Substitutions in a minibinder against BioD

The target was the bacterial ATP-dependent dethiobiotin synthetase BioD.

Target sequence: MKIRGAFVTGTDTDVGKTFACAWLALGFAAEYWKPVQTGTAPDSGYAVDAPEVARLAPGTVTHPSACHFPAPLSPHEAAEREGRRIELSAIRLPRPRRPGAALIVEGAGGALVPLNEKALTTDLMAALGLPVIVVARSGLGTINHTLLTLEALRARGLRVLGVIMNGEPNQANAAAVAHYGRTAVLAELPRLRTVSAEGIAALPRPAFAIPETEVLQ

Starting binder sequence: NAAYWDYTMDDLLHQLSMQYSSIKEVEKGEGFDHFASDAIQMLEYALEGYDGDNADEVAALYEELKAAHEAGDDAAILAIVEELRALLGQ

Predicted structure:
């Protein structure tokens, strides 16, 4: 199957992956999928990501998660709490609902987050076969965290499309990531005062293209 | 509203440098031409008040930048952007 898609990972939890996914979904008129969702319990203190993407990028088709767990924990722990195990063979790319639509796939946490006792999120990336976009904070520590993430992805033969910097503008850090990471910095997304659909729609559209990839079903 | 297109001269040159460097590795998307045209036009406005000792040299490079953009010469655009950044102390 040929699909336009990207797997969005982060250098850490809470670097702005969901905000970046909303920007990508709006800009490409793409569809959205988070394969593994934790923290679904009411009053967990965590927002569920697909409704947030739909709020920030109105009209975005969102696909149901393959796995969802109430506890706001790492995927493997959330599954174990319920006596369950995340099986990679059960996680398959959804078909786009609109012909030719791109698919934005959001990972849980960072690239090396465990899914079960034998699999990391990078194993899911390899199974899905999409190019990877890395979301990184713009601020302190990002050069080290981003380069470590890139090294981990490349060591596993994963295709990195580029990095999205997120937060207060920082030209030196973006330039350092591009140079020392030998990667494209695809975008530098700002901190919005109010995170809203209007705010995202006012940002420039993505200047890069999501490639078509031959993926196994 | 802290949108990143609220641009100084330094910000515009940085964005042009980053995006024209990135297309060596990734394909241009449908938004690239809009970004490039808007950034180059906004750079004209940011430069209107520039009165540094090298103002004539900066103005000449900006005219070369416009010509390179009209010609679709991405490598020339990047080279000129880097010259402008060097002249302006980036």

All structures and effects described here were computed, with predicted complexes judged at the binding interface, and none was measured.

Candidate 1 made the binder substitutions A3D, G31N, F32T and D51E in the starting design, the first baseline. F32 had rested against target A207 and G31 had grazed target P206 and A207, while A3 and D51 had no lasting contact. The result was a large predicted regression. No reliable pose emerged, possibly because threonine covered less nonpolar surface than the phenyl ring.

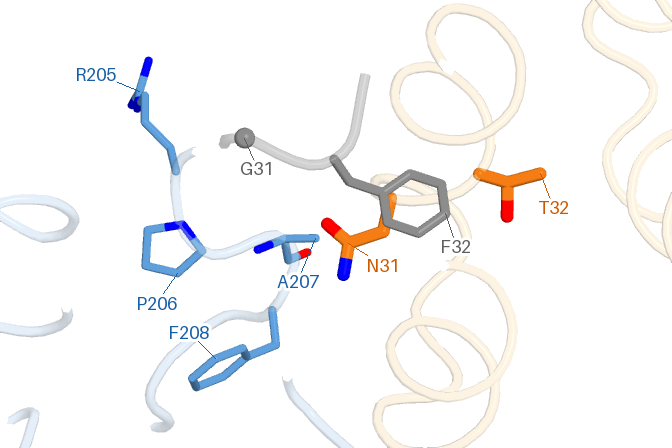
G31N and F32T on the baseline pose near target R205–F208, with old side chains gray, new ones orange and target residues blue. These views use one predicted model apiece and draw its polar contacts as dashes; the text counts only contacts that most of the models share.

Candidate 2 combined A2S, A3D, Q15D and M18Q. In the binder's first helix, Q15 had hydrogen-bonded to target E188 and M18 had lain against target A174, A175 and V185; A2 and A3 had no stable contact. The computed verdict was strongly detrimental. The binder's placement became uncertain. Aspartate may have repelled target E188, and glutamine probably suited the nonpolar patch poorly.

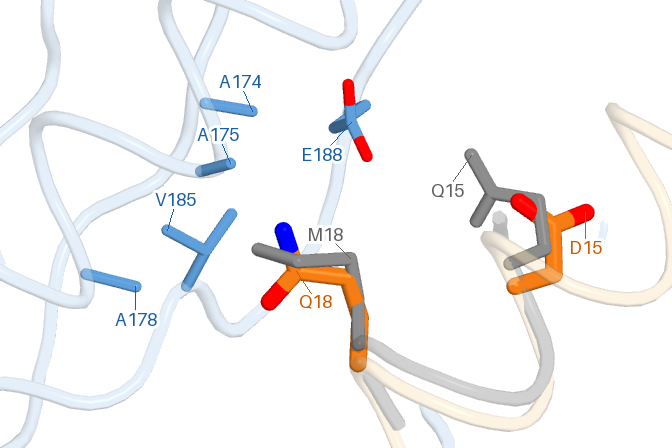
M18Q and Q15D beside target A174, A175, V185 and E188.

Candidate 3 carried Y4R, E27A and H34F. Loop residue Y4 had leaned on target E188, P190 and P204, E27 had a backbone hydrogen bond with target A209, and H34 had no persistent contact. When modeled, the complex was greatly destabilized. No dependable pose remained, and the contacts did not reveal why, since alanine can make the same backbone bond.

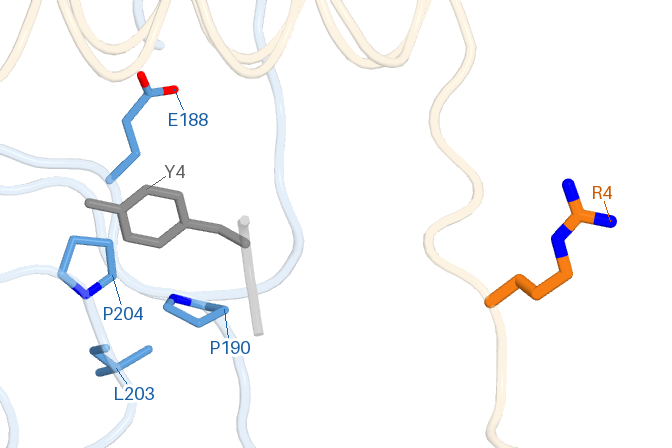
Y4R on the baseline pose near target E188, P190 and P204.

Candidate 4 introduced Y4F, V26F and K28Y. Y4 had contacted target E188, P190 and P204, V26 had nestled against target L161 and L186, and K28 had brushed target A207–A209. Predicted binding was much looser, with no clear pose. A phenyl ring may have been too bulky for the space that valine filled.

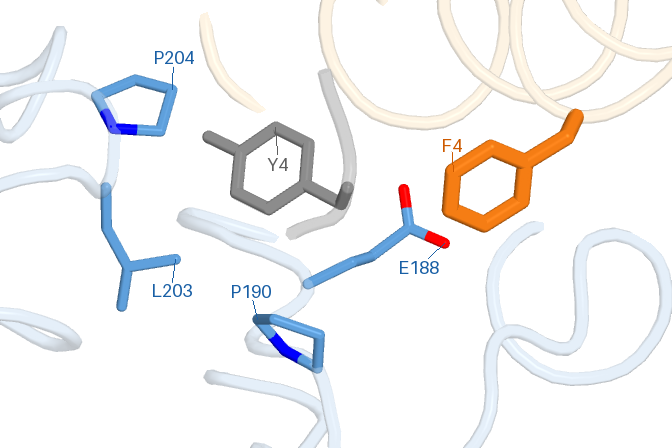
Y4F on the baseline pose beside target E188, P190 and P204.

Candidate 5 brought together Y4E, Q19H, E25H and E30R. Besides Y4's packing, the affected contacts were hydrogen bonds from Q19 and E25 to the backbone of target L186 and A184, E25's packing on target T183, and E30's light touch on target R205. The set was predicted to hinder binding severely. The binder found no settled position, perhaps partly because arginine approached the like-charged target R205.

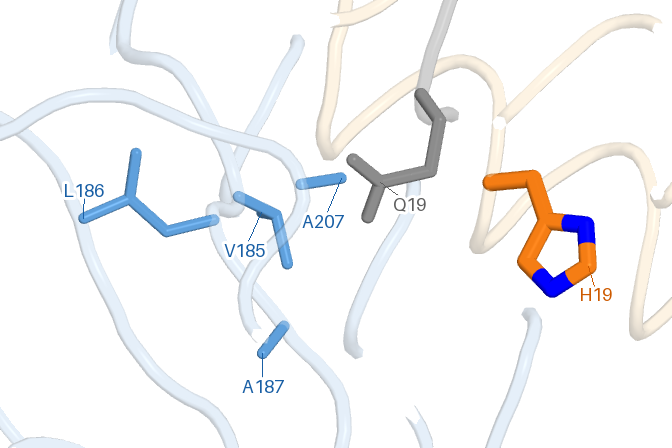
Q19H on the baseline pose near target V185, L186 and A207.

Candidate 6 tried Y4M, M18L and E25L. Y4 had sat by target P204, M18 on the patch around target V185, and E25 against target T183 and A184. The prediction fell far below the baseline and gave no trustworthy pose. Leucine is nonpolar like methionine, but its branched shape may have fitted position 18 less well.

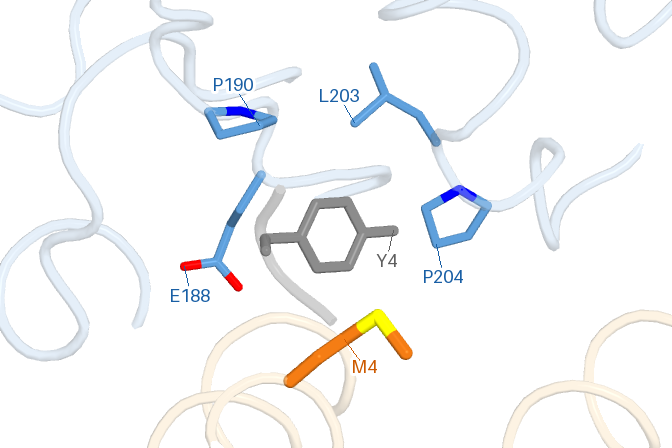
Y4M on the baseline pose near target E188, P190 and P204.

Candidate 7 contained Y7H, D11Y, M18I and F32L. Y7 had no regular contact, D11 had hydrogen-bonded to target Q171, and M18 and F32 had covered target V185 and A207, respectively. The computed effect was highly unfavorable, leaving the pose unresolved. Positions 18 and 32 both stayed hydrophobic, so shape may have mattered there as well.

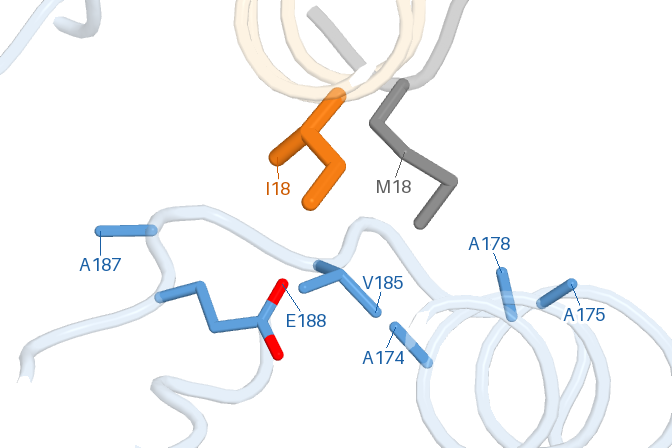
M18I among target A174, A175, A178 and V185.

Candidate 8 grouped Y4F, Q15N, E27V and F32I. The original residues had engaged target P204, E188, A209 and A207, respectively. The modeled complex was far less stable. The binder adopted another pose, with F4 against target M1, I3, L93 and R95, N15 hydrogen-bonded to the backbone of target A66, and V27 and I32 without lasting contacts. Weakening several original contacts together may have allowed the move.

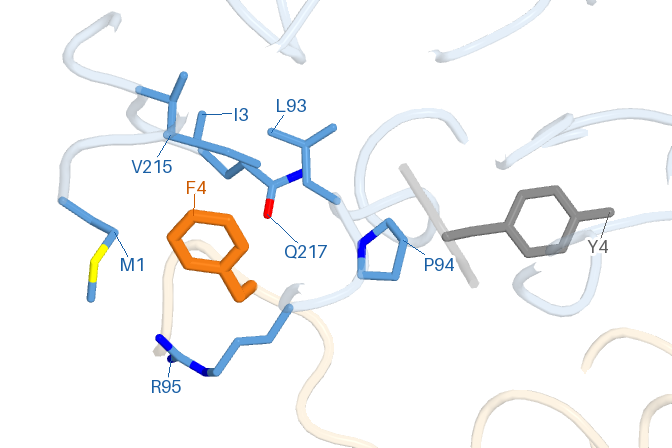
Y4F near target M1, I3, L93 and R95, with the old binder overlaid on the candidate's pose.

Candidate 9 made A3L, W5L and D11E. A3 had no consistent contact, W5 had rested on target P204, and D11 had hydrogen-bonded to target Q171. Predicted binding was tighter, and this became the baseline. L3 now covered target P204 while L5 lost contact, and D10 took over the bond to target Q171, which E11 only grazed. Y4 left target E188 and P190. Neighbors apparently could trade roles, though no single substitution could be credited.

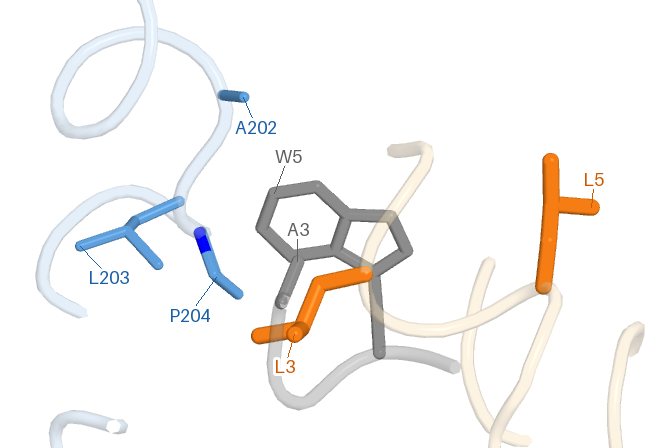
A3L and W5L near target A202–P204, with the old binder overlaid on the candidate's pose.

Candidate 10 applied Q15K, S22P, E27M and F32Y. Q15 and E27 had hydrogen-bonded to target E188 and A209, while S22 and F32 had sat against target A184 and A207. These changes were expected to impair binding greatly, and no convincing pose appeared. Proline lacks a backbone NH and may have distorted the first helix.

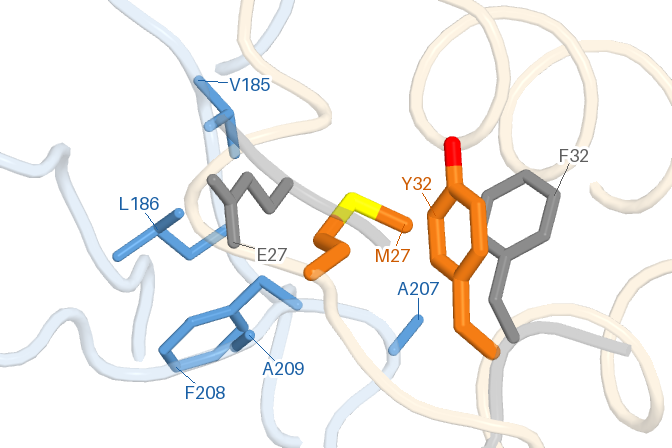
E27M and F32Y on the baseline pose near target L186 and A207–A209.

Candidate 11 comprised E11Q, M18Y, E25K and F32M. E11 had skimmed target Q171, and the others had packed against target V185, T183 and A207, respectively. The prediction showed a steep decline from the baseline, with no reliable placement. Tyrosine may have crowded methionine's patch, and lysine may have been unwelcome near target R182.

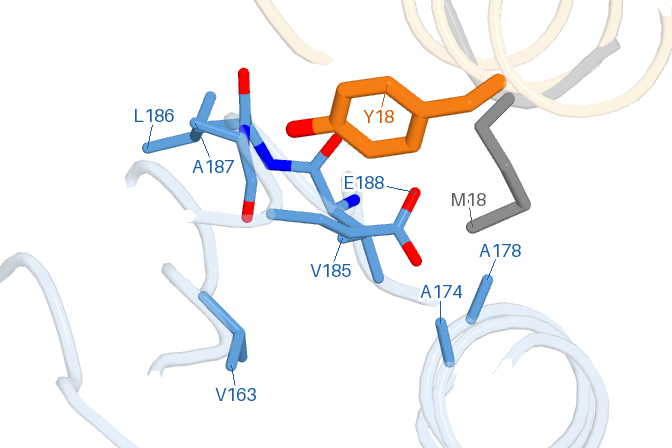
M18Y on the baseline pose near target A174, A178 and V185.

Candidate 12 joined Q15F, M18Y and V26I. Q15 had bonded to target E188, M18 had covered target A174, A175 and V185, and V26 had met target L161 and L186. The computed verdict was very damaging, and the pose was uncertain. Every replacement was larger, so crowding was a plausible cause.

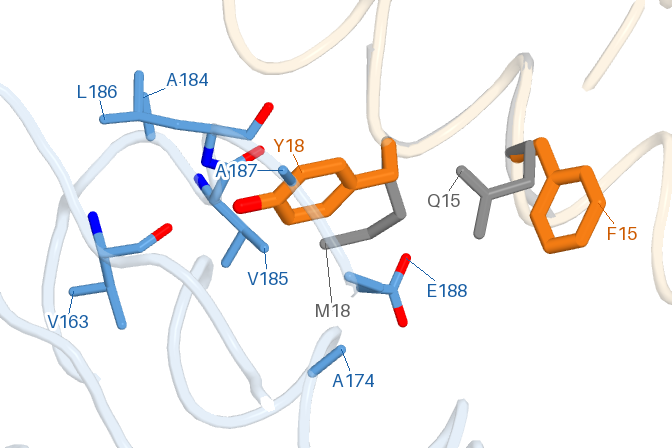
M18Y and Q15F on the baseline pose near target A174, V185 and E188.

Candidate 13 carried Y4W, M18P and K28F. Y4 had contacted target P204, M18 the patch around target V185, and K28, faintly, target A207–A209. In the model, the complex was heavily destabilized and had no definite pose. Proline at 18 probably both disturbed the helix and removed methionine's reach.

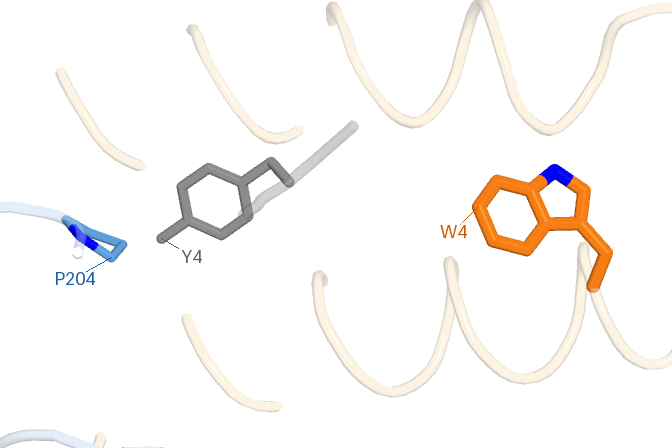
Y4W on the baseline pose beside target P204.

Candidate 14 introduced E11T, M18H, V26F and G29F. E11 had brushed target Q171, M18 and V26 had packed on target V185 and L186, respectively, and G29 had a backbone hydrogen bond with target A207. Binding was predicted to be far weaker, with no credible pose. Histidine may have fitted the nonpolar patch badly, and the loop may have needed glycine's flexibility.

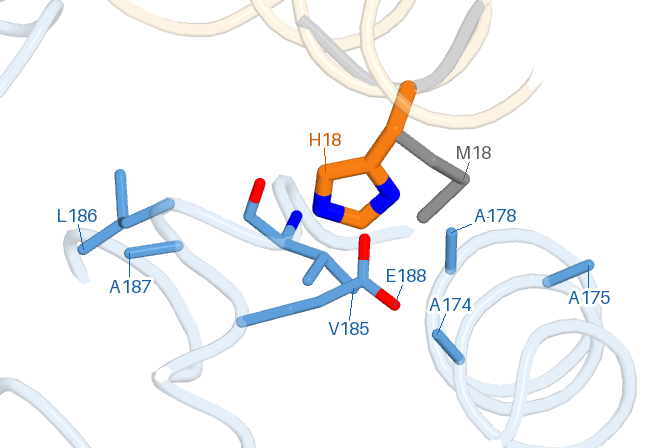
M18H on the baseline pose near target A174, A175 and V185.

Candidate 15 combined Y4H, L5W, Q15L and E25Y. Y4 had rested on target P204, L5 had no stable contact, Q15 had hydrogen-bonded to target E188, and E25 had packed on target T183 and bonded to the backbone of target A184. The set helped predicted binding and became the baseline. The restored W5 covered target P204, which L3 left, and hydrogen-bonded to the backbone of target A202. Y25 lay across target R182–A184, while H4 and L15 only grazed target A202 and E188. Q19 exchanged its bond to target L186 for packing on target A207, V26 reached target F208, and G31 gained a backbone bond with target P206. The added aromatic packing may have outweighed the lost hydrogen bonds, although no substitution was tested alone.

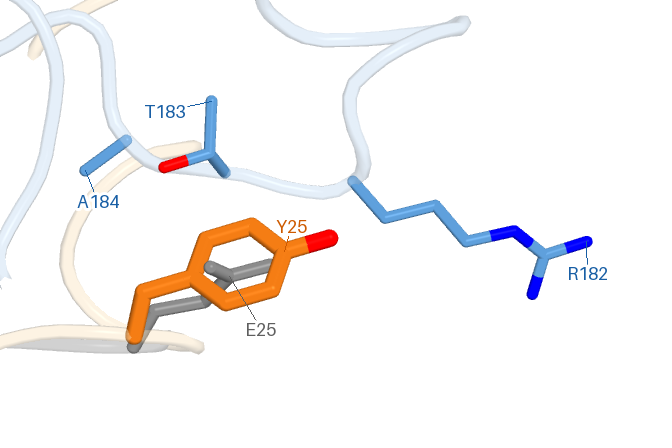
E25Y beside target R182, T183 and A184.

Candidate 16 tried E11D, H14F, E27I and F35L. E11 had skimmed target Q171, H14 had packed there and hydrogen-bonded to target E188, E27 had paired with the backbone of target A209, and F35 had rested on target P204. The outcome was a major predicted setback, without a dependable pose. Phenylalanine could not make histidine's hydrogen bond, which may have contributed.

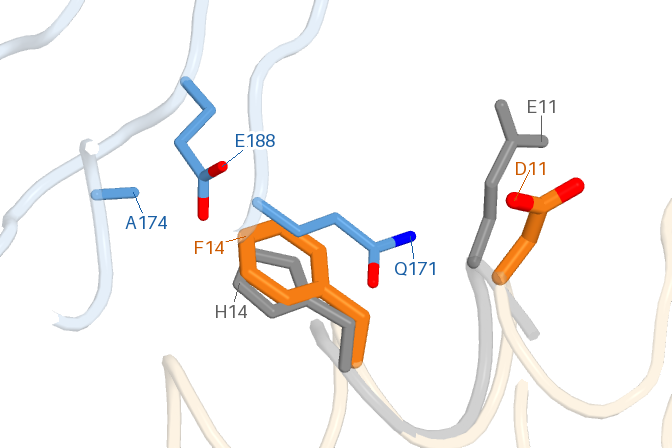
H14F and E11D on the baseline pose near target Q171, A174 and E188.

Candidate 17 made E11K, E30Q and G31Y. E11 and E30 had lightly touched target Q171 and P206, and G31 had a backbone bond with target P206. The computed effect was strongly detrimental. The pose changed: K11 had no lasting contact, Q30 and Y31 hydrogen-bonded through their backbones to target E168, and Y31 also packed against it. Tyrosine may not have fitted where glycine had approached the target so closely.

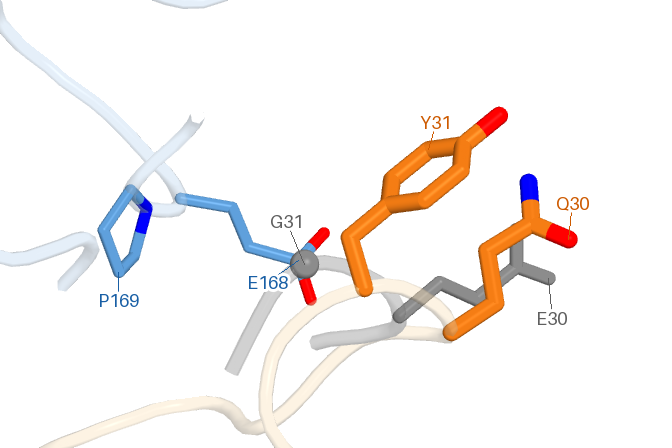
G31Y and E30Q near target E168 and P169, with the old binder overlaid on the candidate's pose.

The best design was candidate 15, which differed from the start by A3L, Y4H, D11E, Q15L and E25Y. It was predicted to bind far better than the start, and its interface was modeled with confidence.

Final binder sequence: NALHWDYTMDELLHLLSMQYSSIKYVEKGEGFDHFASDAIQMLEYALEGYDGDNADEVAALYEELKAAHEAGDDAAILAIVEELRALLGQ

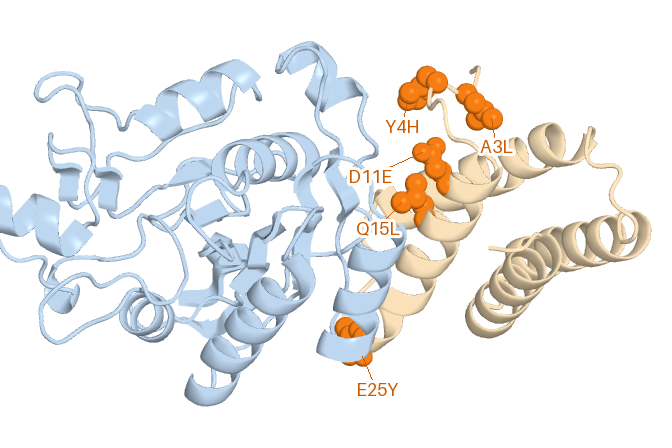
The final complex, with the target pale blue, the binder pale orange and side chains differing from the start as orange spheres.

The predictions favored nonpolar packing bordered by hydrogen bonds. On the binder's first helix, that meant flexible, unbranched M18 on target A174, A175 and V185, small S22 on target A184, and aromatic Y25 across target R182–A184. Polar D10 and H14 supplied hydrogen bonds to target Q171 and E188. In the following loop, compact V26 suited target L161, L186 and F208, while E27, G29 and nearby G31 bonded to the backbone of target A209, A207 and P206. Aromatic F32 covered target A207, and W5 and F35 covered target P204.

The predictions disfavored every candidate that replaced M18, V26, E27, F32 or either of those glycines, as well as those placing proline in the first helix. Positions 3, 4, 5, 11, 15 and 25 accepted change in particular combinations. Because substitutions always came in groups, these preferences remained inferences about individual positions.